User: What surface of this glutathione S-transferase from Myxobolidae does my 91-residue minibinder cover?

Target: MTTQYTLHYFDMRARGEIIRLIFNFAGVPYTDNKVPFECWDDFKSNHELPFNQLPVLEFEGRTLAQSLNGNDNVEKAYLDQIVGGVEDLYIRLLPIIYLERDEKSKKEKLDKFFIEVYPSWLMAFQKLLGKYENGQKFLLGSKFSWADLALFEIIDLCLDIRSTSLLGFPALEGYHHRVSMRPELAKYLETRKPKEV

Starting binder: MPEDDALDLEELRRRFPEELTDTERALREMSRGFARVYKQIAEVIFKHARRQGGPPSPPEPPPHDAKTAEEIQRILEQMFEQSARWFEALN

The two are predicted to dock like this:
């Protein structure tokens, strides 16, 4: 029996883009159904969706989860810190990008974010990156993980909004380049180019 | 690499506190759930993906079984619904 995945999400990067990166990095085919926001009411009327709880996937992948999410408590805690920092940035950034409708206020909020907030998170990410193999490869050193896709995406989104946002952070600039050059991502990233912010 | 020289994330959260509406607070809670889902989906999908090293034998990994695929699909749809509800509430 052939499996087939469909991602329904808005035509925006936001929180759907990490899923797109996962499918493309893994080379697993899926349908990317980009739903216009104005069509959301029609979409939910035609699709039965669960409410009120965040999903928890329970399957045999729990053993595989430990392998991809680190093999001991130190690695798991390290990846959890990275992901927590990524979500900290999404909480602060996504409302500005997608929900602020006044262009002057949006510019002021983006300036404040990139000048006063974001560099502090980058400093923390750069130090965390140094934990495995002196930060010369990926977050778990030679092991690539889903957390690399998450960290790459927020950094790349920020670069699309503000091209100077990595200035002063050469280790993260090198890291971003190394992830972007993964052959598993190269074709997708080229086709995605910055119009989707 | 010493932790005493680095800003940790808890310190950053204190220095840059969130001013959260009820909707933004719920978005933060949703974000914690997303991290677990991203992890679980990635683990299943990467298992499907290419293997490191040596020639493939078998030639390609088998697809996921129908039960697993259905569960992942349902989770993807739930993530979309929750994101849409928060964007509606923030409009």
């Amino acid at each position: 029996m052939t499996t087939q995945y469909t991602l329904h999400y808005f035509d925006m990067r936001a929180r759907g883009e990490i899923i797109r990166l996962i499918f493309n990095f893994a080379g697993v085919p899926y349908t990317d159904n980009k739903v216009p926001f104005e069509c959301w009411d029609d979409f939910k009327s035609n699709h039965e969706l669960p409410f009120n709880q965040l999903p928890v996937l329970e399957f045999e992948g729990r053993t595989l989860a430990q392998s991809l999410n680190g093999n001991d408590n130190v690695e798991k805690a390290y990846l959890d810190q990275i992901v927590g920092g990524v979500e900290d940035l999404y909480i602060r950034l996504l409302p500005i990008i997608y929900l602020e409708r006044d262009e002057k206020s949006k510019k002021e909020k983006l300036d404040k974010f990139f000048i006063e907030v974001y560099p502090s998170w980058l400093m923390a990410f750069q130090k965390l990156l140094g934990k495995y193999e002196n930060g010369q490869k990926f977050l778990l050193g030679s092991k690539f993980s889903w957390a690399d896709l998450a960290l790459f995406e927020i950094i790349d989104l920020c670069l699309d909004i503000r091209s100077t946002s990595l200035l002063g952070f050469p280790a993260l600039e090198g890291y971003h380049h190394r992830v972007s050059m993964r052959p598993e991502l190269a074709k997708y990233l080229e086709t995605r180019k910055p119009k989707e912010v | 690499m010493p932790e005493d020289d680095a800003l940790d994330l808890e310190e950053l959260r204190r220095r840059f506190p969130e001013e959260l509406t009820d909707t933004e607070r719920a978005l933060r809670e949703m974000s914690r759930g997303f991290a677990r889902v991203y992890k679980q989906i990635a683990e299943v999908i990467f298992k499907h993906a290419r293997r490191q090293g040596g020639p493939p034998s078998p030639p390609e990994p088998p697809p996921h079984d129908a039960k697993t695929a259905e569960e992942i699909q349902r989770i993807l749809e739930q993530m979309f619904e929750q994101s849409a509800r928060w964007f509606e509430a923030l409009n």

Model: It covers a broad, largely hydrophobic surface. The binder's first helix lies near target D88, R92 and W121. Its second crosses target R15, I22 and F25, and its third follows the strand around target Y9 toward F37 and W40. All structures and binding outcomes here are predictions, with no affinity measurements behind them. Each design is built on, and compared with, the best so far: the incumbent.

User: Is the binder a worse binder after L76H than the incumbent is?

Model: Yes, it is predicted to bind worse. Binder L76, in the third helix, rests against target F23. The histidine design has no reliable placement, so its contacts are unknown, but a polar ring probably suits this greasy spot less than leucine does.

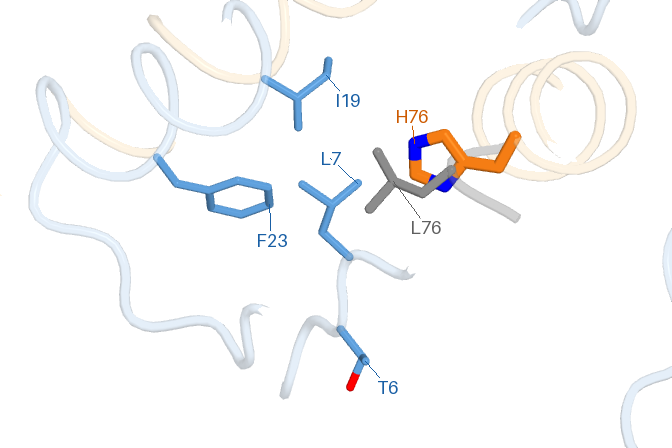
L76H overlaid on the incumbent's pose near target I19 and F23, with the old side chain gray, the new one orange and target residues blue. Dashes in these pictures mark polar contacts in a single prediction; only those that persist from model to model count as bonds in the text.

User: I'm curious whether E43Y with R85T leaves the target bound more firmly.

Model: No, less firmly, by prediction. Binder E43, in the second helix, touches target L64, A65 and L68 and hydrogen-bonds to the A65 backbone. Binder R85, in the third, lies against target F51. The new arrangement is uncertain. Losing that hydrogen bond or arginine's reach could matter, but the two effects cannot be separated.

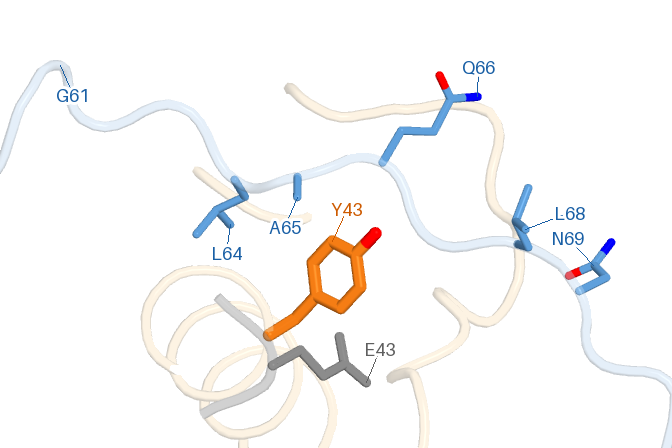
E43Y beside target L64, A65 and L68.

User: Does V44A strengthen binding?

Model: No, predicted binding gets weaker. Binder V44, in the second helix, only grazes target L57, and the alanine design cannot be placed with confidence. So faint a contact does little to explain the loss.

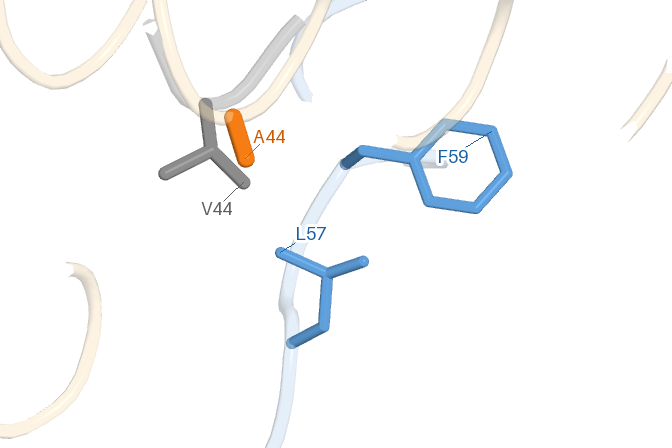
V44A near target L57 and F59.

User: What does I72Y with I75Q do to affinity?

Model: It lowers predicted affinity. In the third helix, binder I72 contacts target Y5 and L57, while binder I75 contacts target P55 and L57. No dependable pose emerges for the pair. Added bulk at 72 or polarity at 75 could disturb this hydrophobic patch.

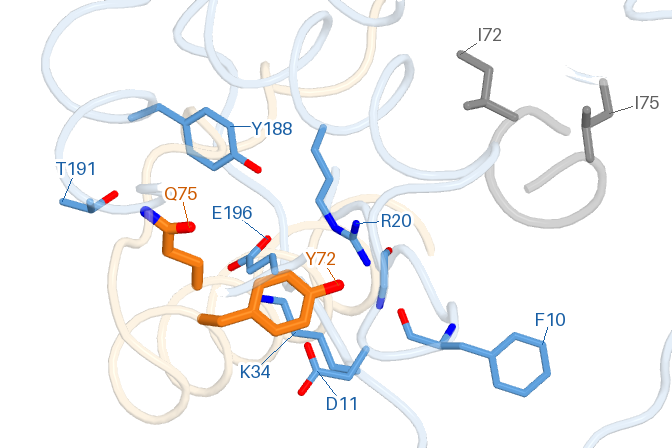
I72Y and I75Q overlaid on the incumbent's pose, with target F10, M12, R20 and Y188 among the residues drawn.

User: Does F80L make it a worse binder than the incumbent?

Model: Yes, the prediction is worse. Binder F80, midway along the third helix, nestles among target H8, Y9, F10, V35, W40 and F43. Leucine's contacts are unresolved. It is still hydrophobic, but probably lacks the size and flat face to fill this aromatic pocket.

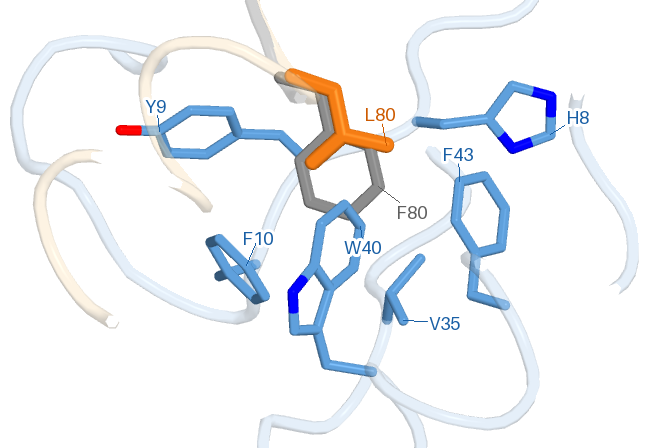
F80L among target Y9, F10, W40 and F43.

User: Would S83G leave the target bound more firmly?

Model: No, it is modelled as less firmly bound. Binder S83 sits against target Y9, and the glycine design has no trustworthy pose. Glycine removes the side chain making that contact and may also loosen the third helix.

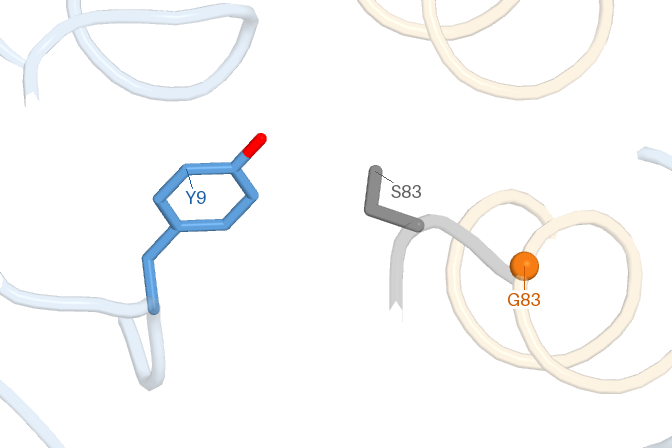
S83G overlaid on the incumbent's pose beside target Y9.

User: Do F80I and F87N together strengthen binding?

Model: No, computed binding gets weaker. Binder F80 occupies the aromatic pocket, and binder F87, two turns later, meets target F10, M12, F37 and Y98. Where the replacements sit is unclear. Isoleucine may underfill the pocket as leucine seems to, and asparagine offers little hydrophobic surface, but neither can be blamed alone.

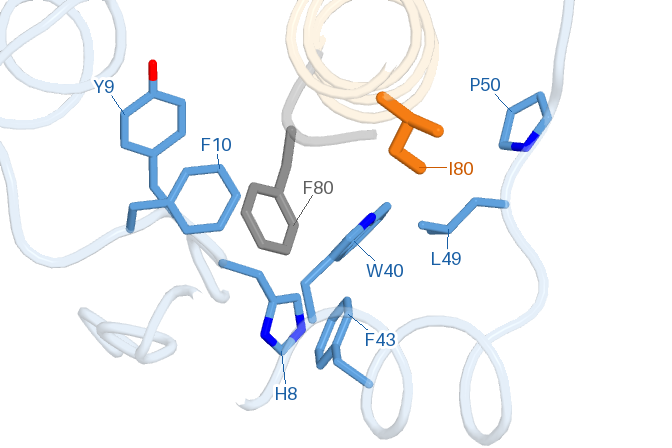
F80I overlaid on the incumbent's pose near target Y9, F10, W40 and F43.

User: What does L9I do to the binder's affinity?

Model: Nothing meaningful; predicted affinity holds steady. At this first-helix position, both side chains touch target Q81 and G85, which suggests that either shape serves. Elsewhere, binder R28 gains a salt bridge to target D88 and binder R36 leaves target V56. The starting design remains the incumbent.

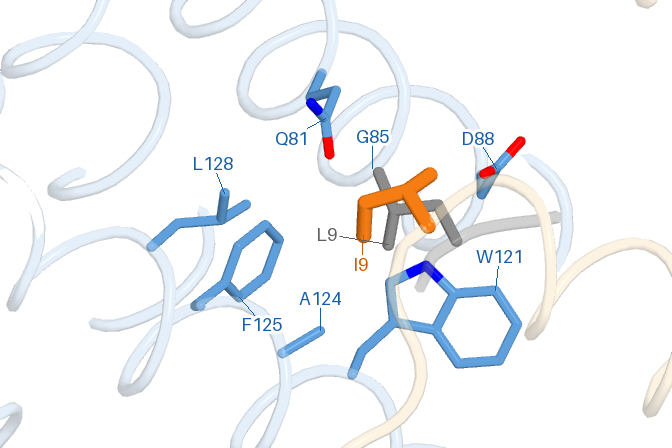
L9I near target Q81, G85 and W121.

User: Is it a worse binder after K67E?

Model: No, it is predicted to bind better, and this design becomes the incumbent. Neither lysine nor glutamate at this third-helix position keeps a steady contact with the target. Elsewhere, binder L9 gains target A124, while contacts with target V56, W146 and F51 drop away. These shifts do not explain the gain, though reversing the charge might act indirectly on the binder's fold or electrostatics.

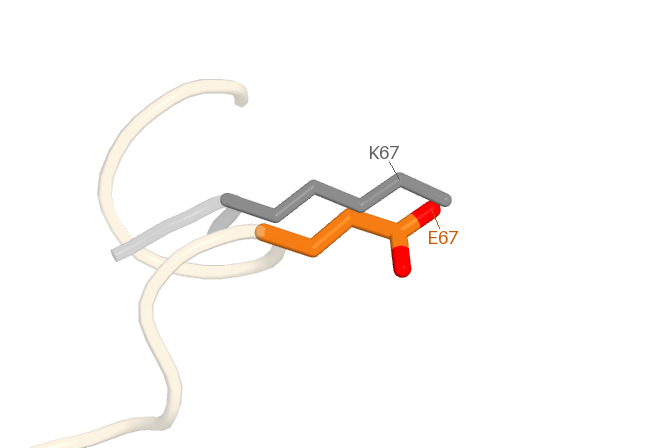
K67E, with no target residue close enough to be drawn.

User: I'd like to know whether M79F leaves the target bound more firmly.

Model: Yes, more firmly in the prediction, so M79F joins K67E in the incumbent. Binder M79, in the third helix, now touches only target Y9. Phenylalanine keeps that contact and adds target R15 and I19, while binder P63 picks up target Q4. The broad, rigid ring probably fills this space better than a flexible methionine.

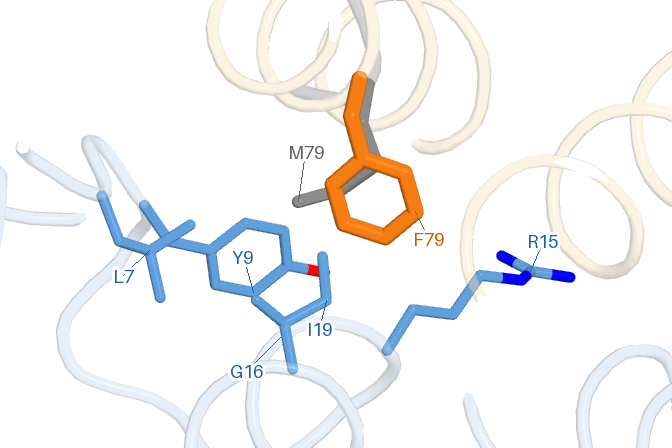
M79F among target Y9, R15, G16 and I19.

User: Does F46W strengthen binding?

Model: No, predicted binding gets far weaker. In the incumbent's second helix, F46 fits against target I22, F25, A26 and W146. The tryptophan design finds no convincing placement, plausibly because its double ring is too large for the site.

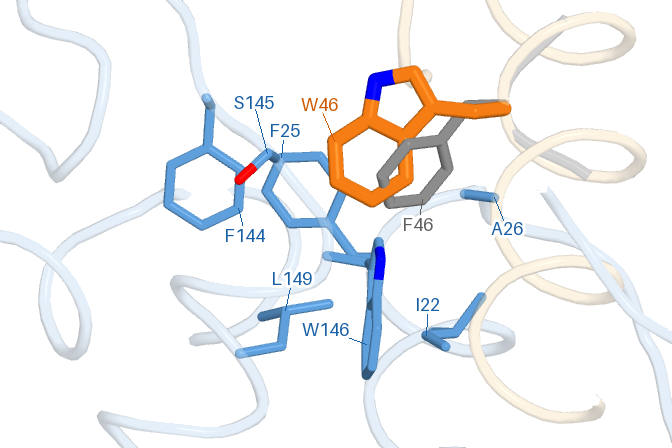
F46W near target I22, F25, A26 and W146.

User: What does F46Y with P61F do to affinity?

Model: It lowers predicted affinity sharply. Binder F46 occupies that same hydrophobic site, while binder P61, in a loop, just brushes target G27 and V28. The new contacts are uncertain. Tyrosine's hydroxyl may be hard to bury, or losing proline may reshape the loop; this design cannot tell them apart.

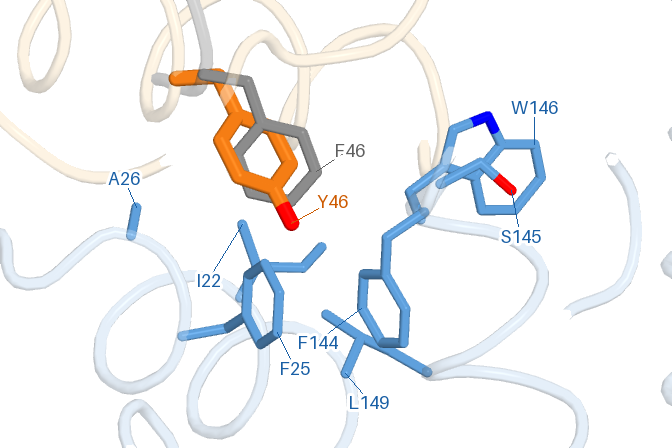
F46Y near target I22, F25, A26 and W146.

User: Is the binder worse after I75N than the incumbent is?

Model: Yes, it is predicted to bind far worse. Binder I75 now leans on target F59, and the asparagine design yields no reliable pose. A small polar amide probably covers that ring poorly. The earlier design containing I75Q is consistent with a need for hydrophobicity here, though it also changed position 72.

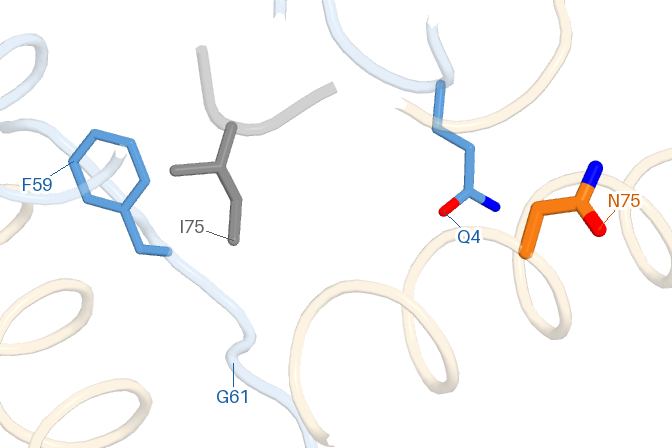
I75N overlaid on the incumbent's pose near target Q4, F59 and G61.

User: Do S83E and F87W leave the target bound more firmly?

Model: Yes, the modelled binding is firmer, and both carry into the new incumbent. Binder E83 keeps serine's contact and hydrogen bond with target Y9 and adds a salt bridge to target R15. Binder W87 retains the contacts F87 has with target M12, F37, L94, Y98 and L99, and adds F10. The first helix shifts too: binder L9 gains target W121, F125 and L128, while binder F16 loses its backbone hydrogen bond to target R92. Charge pairing and fuller aromatic coverage are both plausible causes, but neither substitution is tested alone.

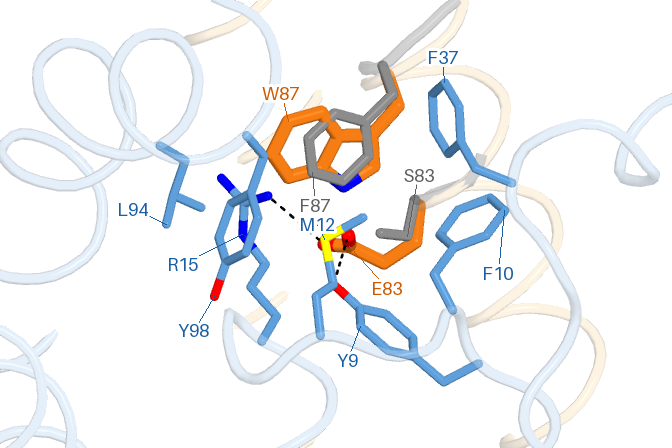
S83E and F87W among target Y9, F10, R15, F37 and Y98.

User: Does F46Q strengthen binding?

Model: No, it is expected to weaken binding. Binder F46 contacts target I22, F25 and A26, whereas glutamine keeps only F25. Farther off, binder L9 loses target W121, A124 and F125. Taken with the tryptophan and tyrosine designs, this suggests a site that prefers a nonpolar side chain of phenylalanine's size.

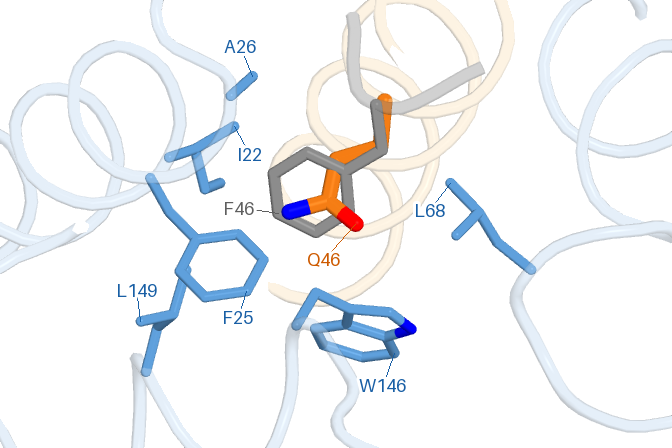
F46Q near target I22, F25 and A26.

User: What does K47A with Q78L do to affinity?

Model: It lowers predicted affinity. In the second helix, binder A47 still touches target L64, as lysine does. In the third, binder Q78 skims target L57, but leucine makes no lasting contact. Binder L9 also loses target F125 and L128, and binder R13 loses a hydrogen bond to the target G84 backbone. The small local changes do not clearly explain the loss or single out either substitution.

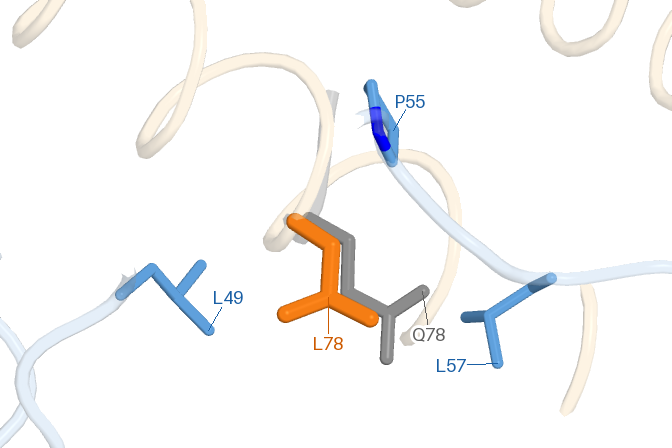
Q78L near target L49, P55 and L57.

User: Which design comes out best overall?

Model: The one carrying K67E, M79F, S83E and F87W. It is predicted to bind far better than the start, with a confidently modelled interface.

Final binder: MPEDDALDLEELRRRFPEELTDTERALREMSRGFARVYKQIAEVIFKHARRQGGPPSPPEPPPHDAETAEEIQRILEQFFEQEARWWEALN

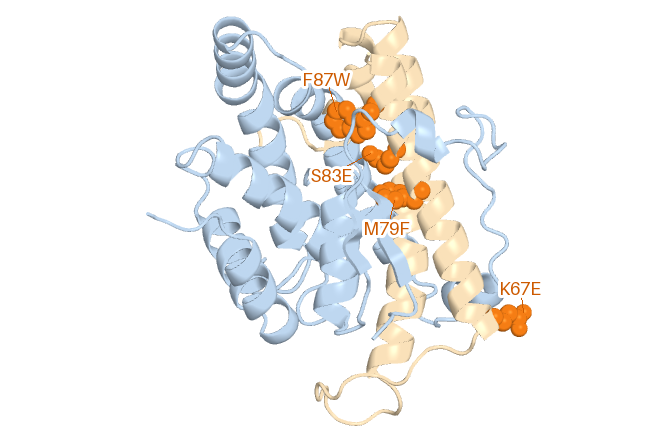
The whole final complex, with the target pale blue, the binder pale orange and side chains that differ from the start as orange spheres.

User: So what does this target want from a binder?

Model: The predictions favor a hydrophobic face of well-sized side chains. On the third helix, that means phenylalanine at 79 against target Y9, R15 and I19, phenylalanine at 80 in the pocket around target F10 and F43, and nonpolar I75 and L76 against target F59 and F23. They also favor glutamate at 83, pairing with target R15, together with tryptophan at 87 near target F37 and Y98, although those two are supported only as a pair.

On the second helix, they favor keeping F46 against target I22, F25 and A26, and keeping V44. Binder position 9 accepts leucine or isoleucine, and glutamate is preferred at 67 for reasons the contacts leave open. The predictions argue against polar residues at 75 or 76, a smaller aliphatic residue at 80, glycine at 83, and anything bulkier or more polar than phenylalanine at 46.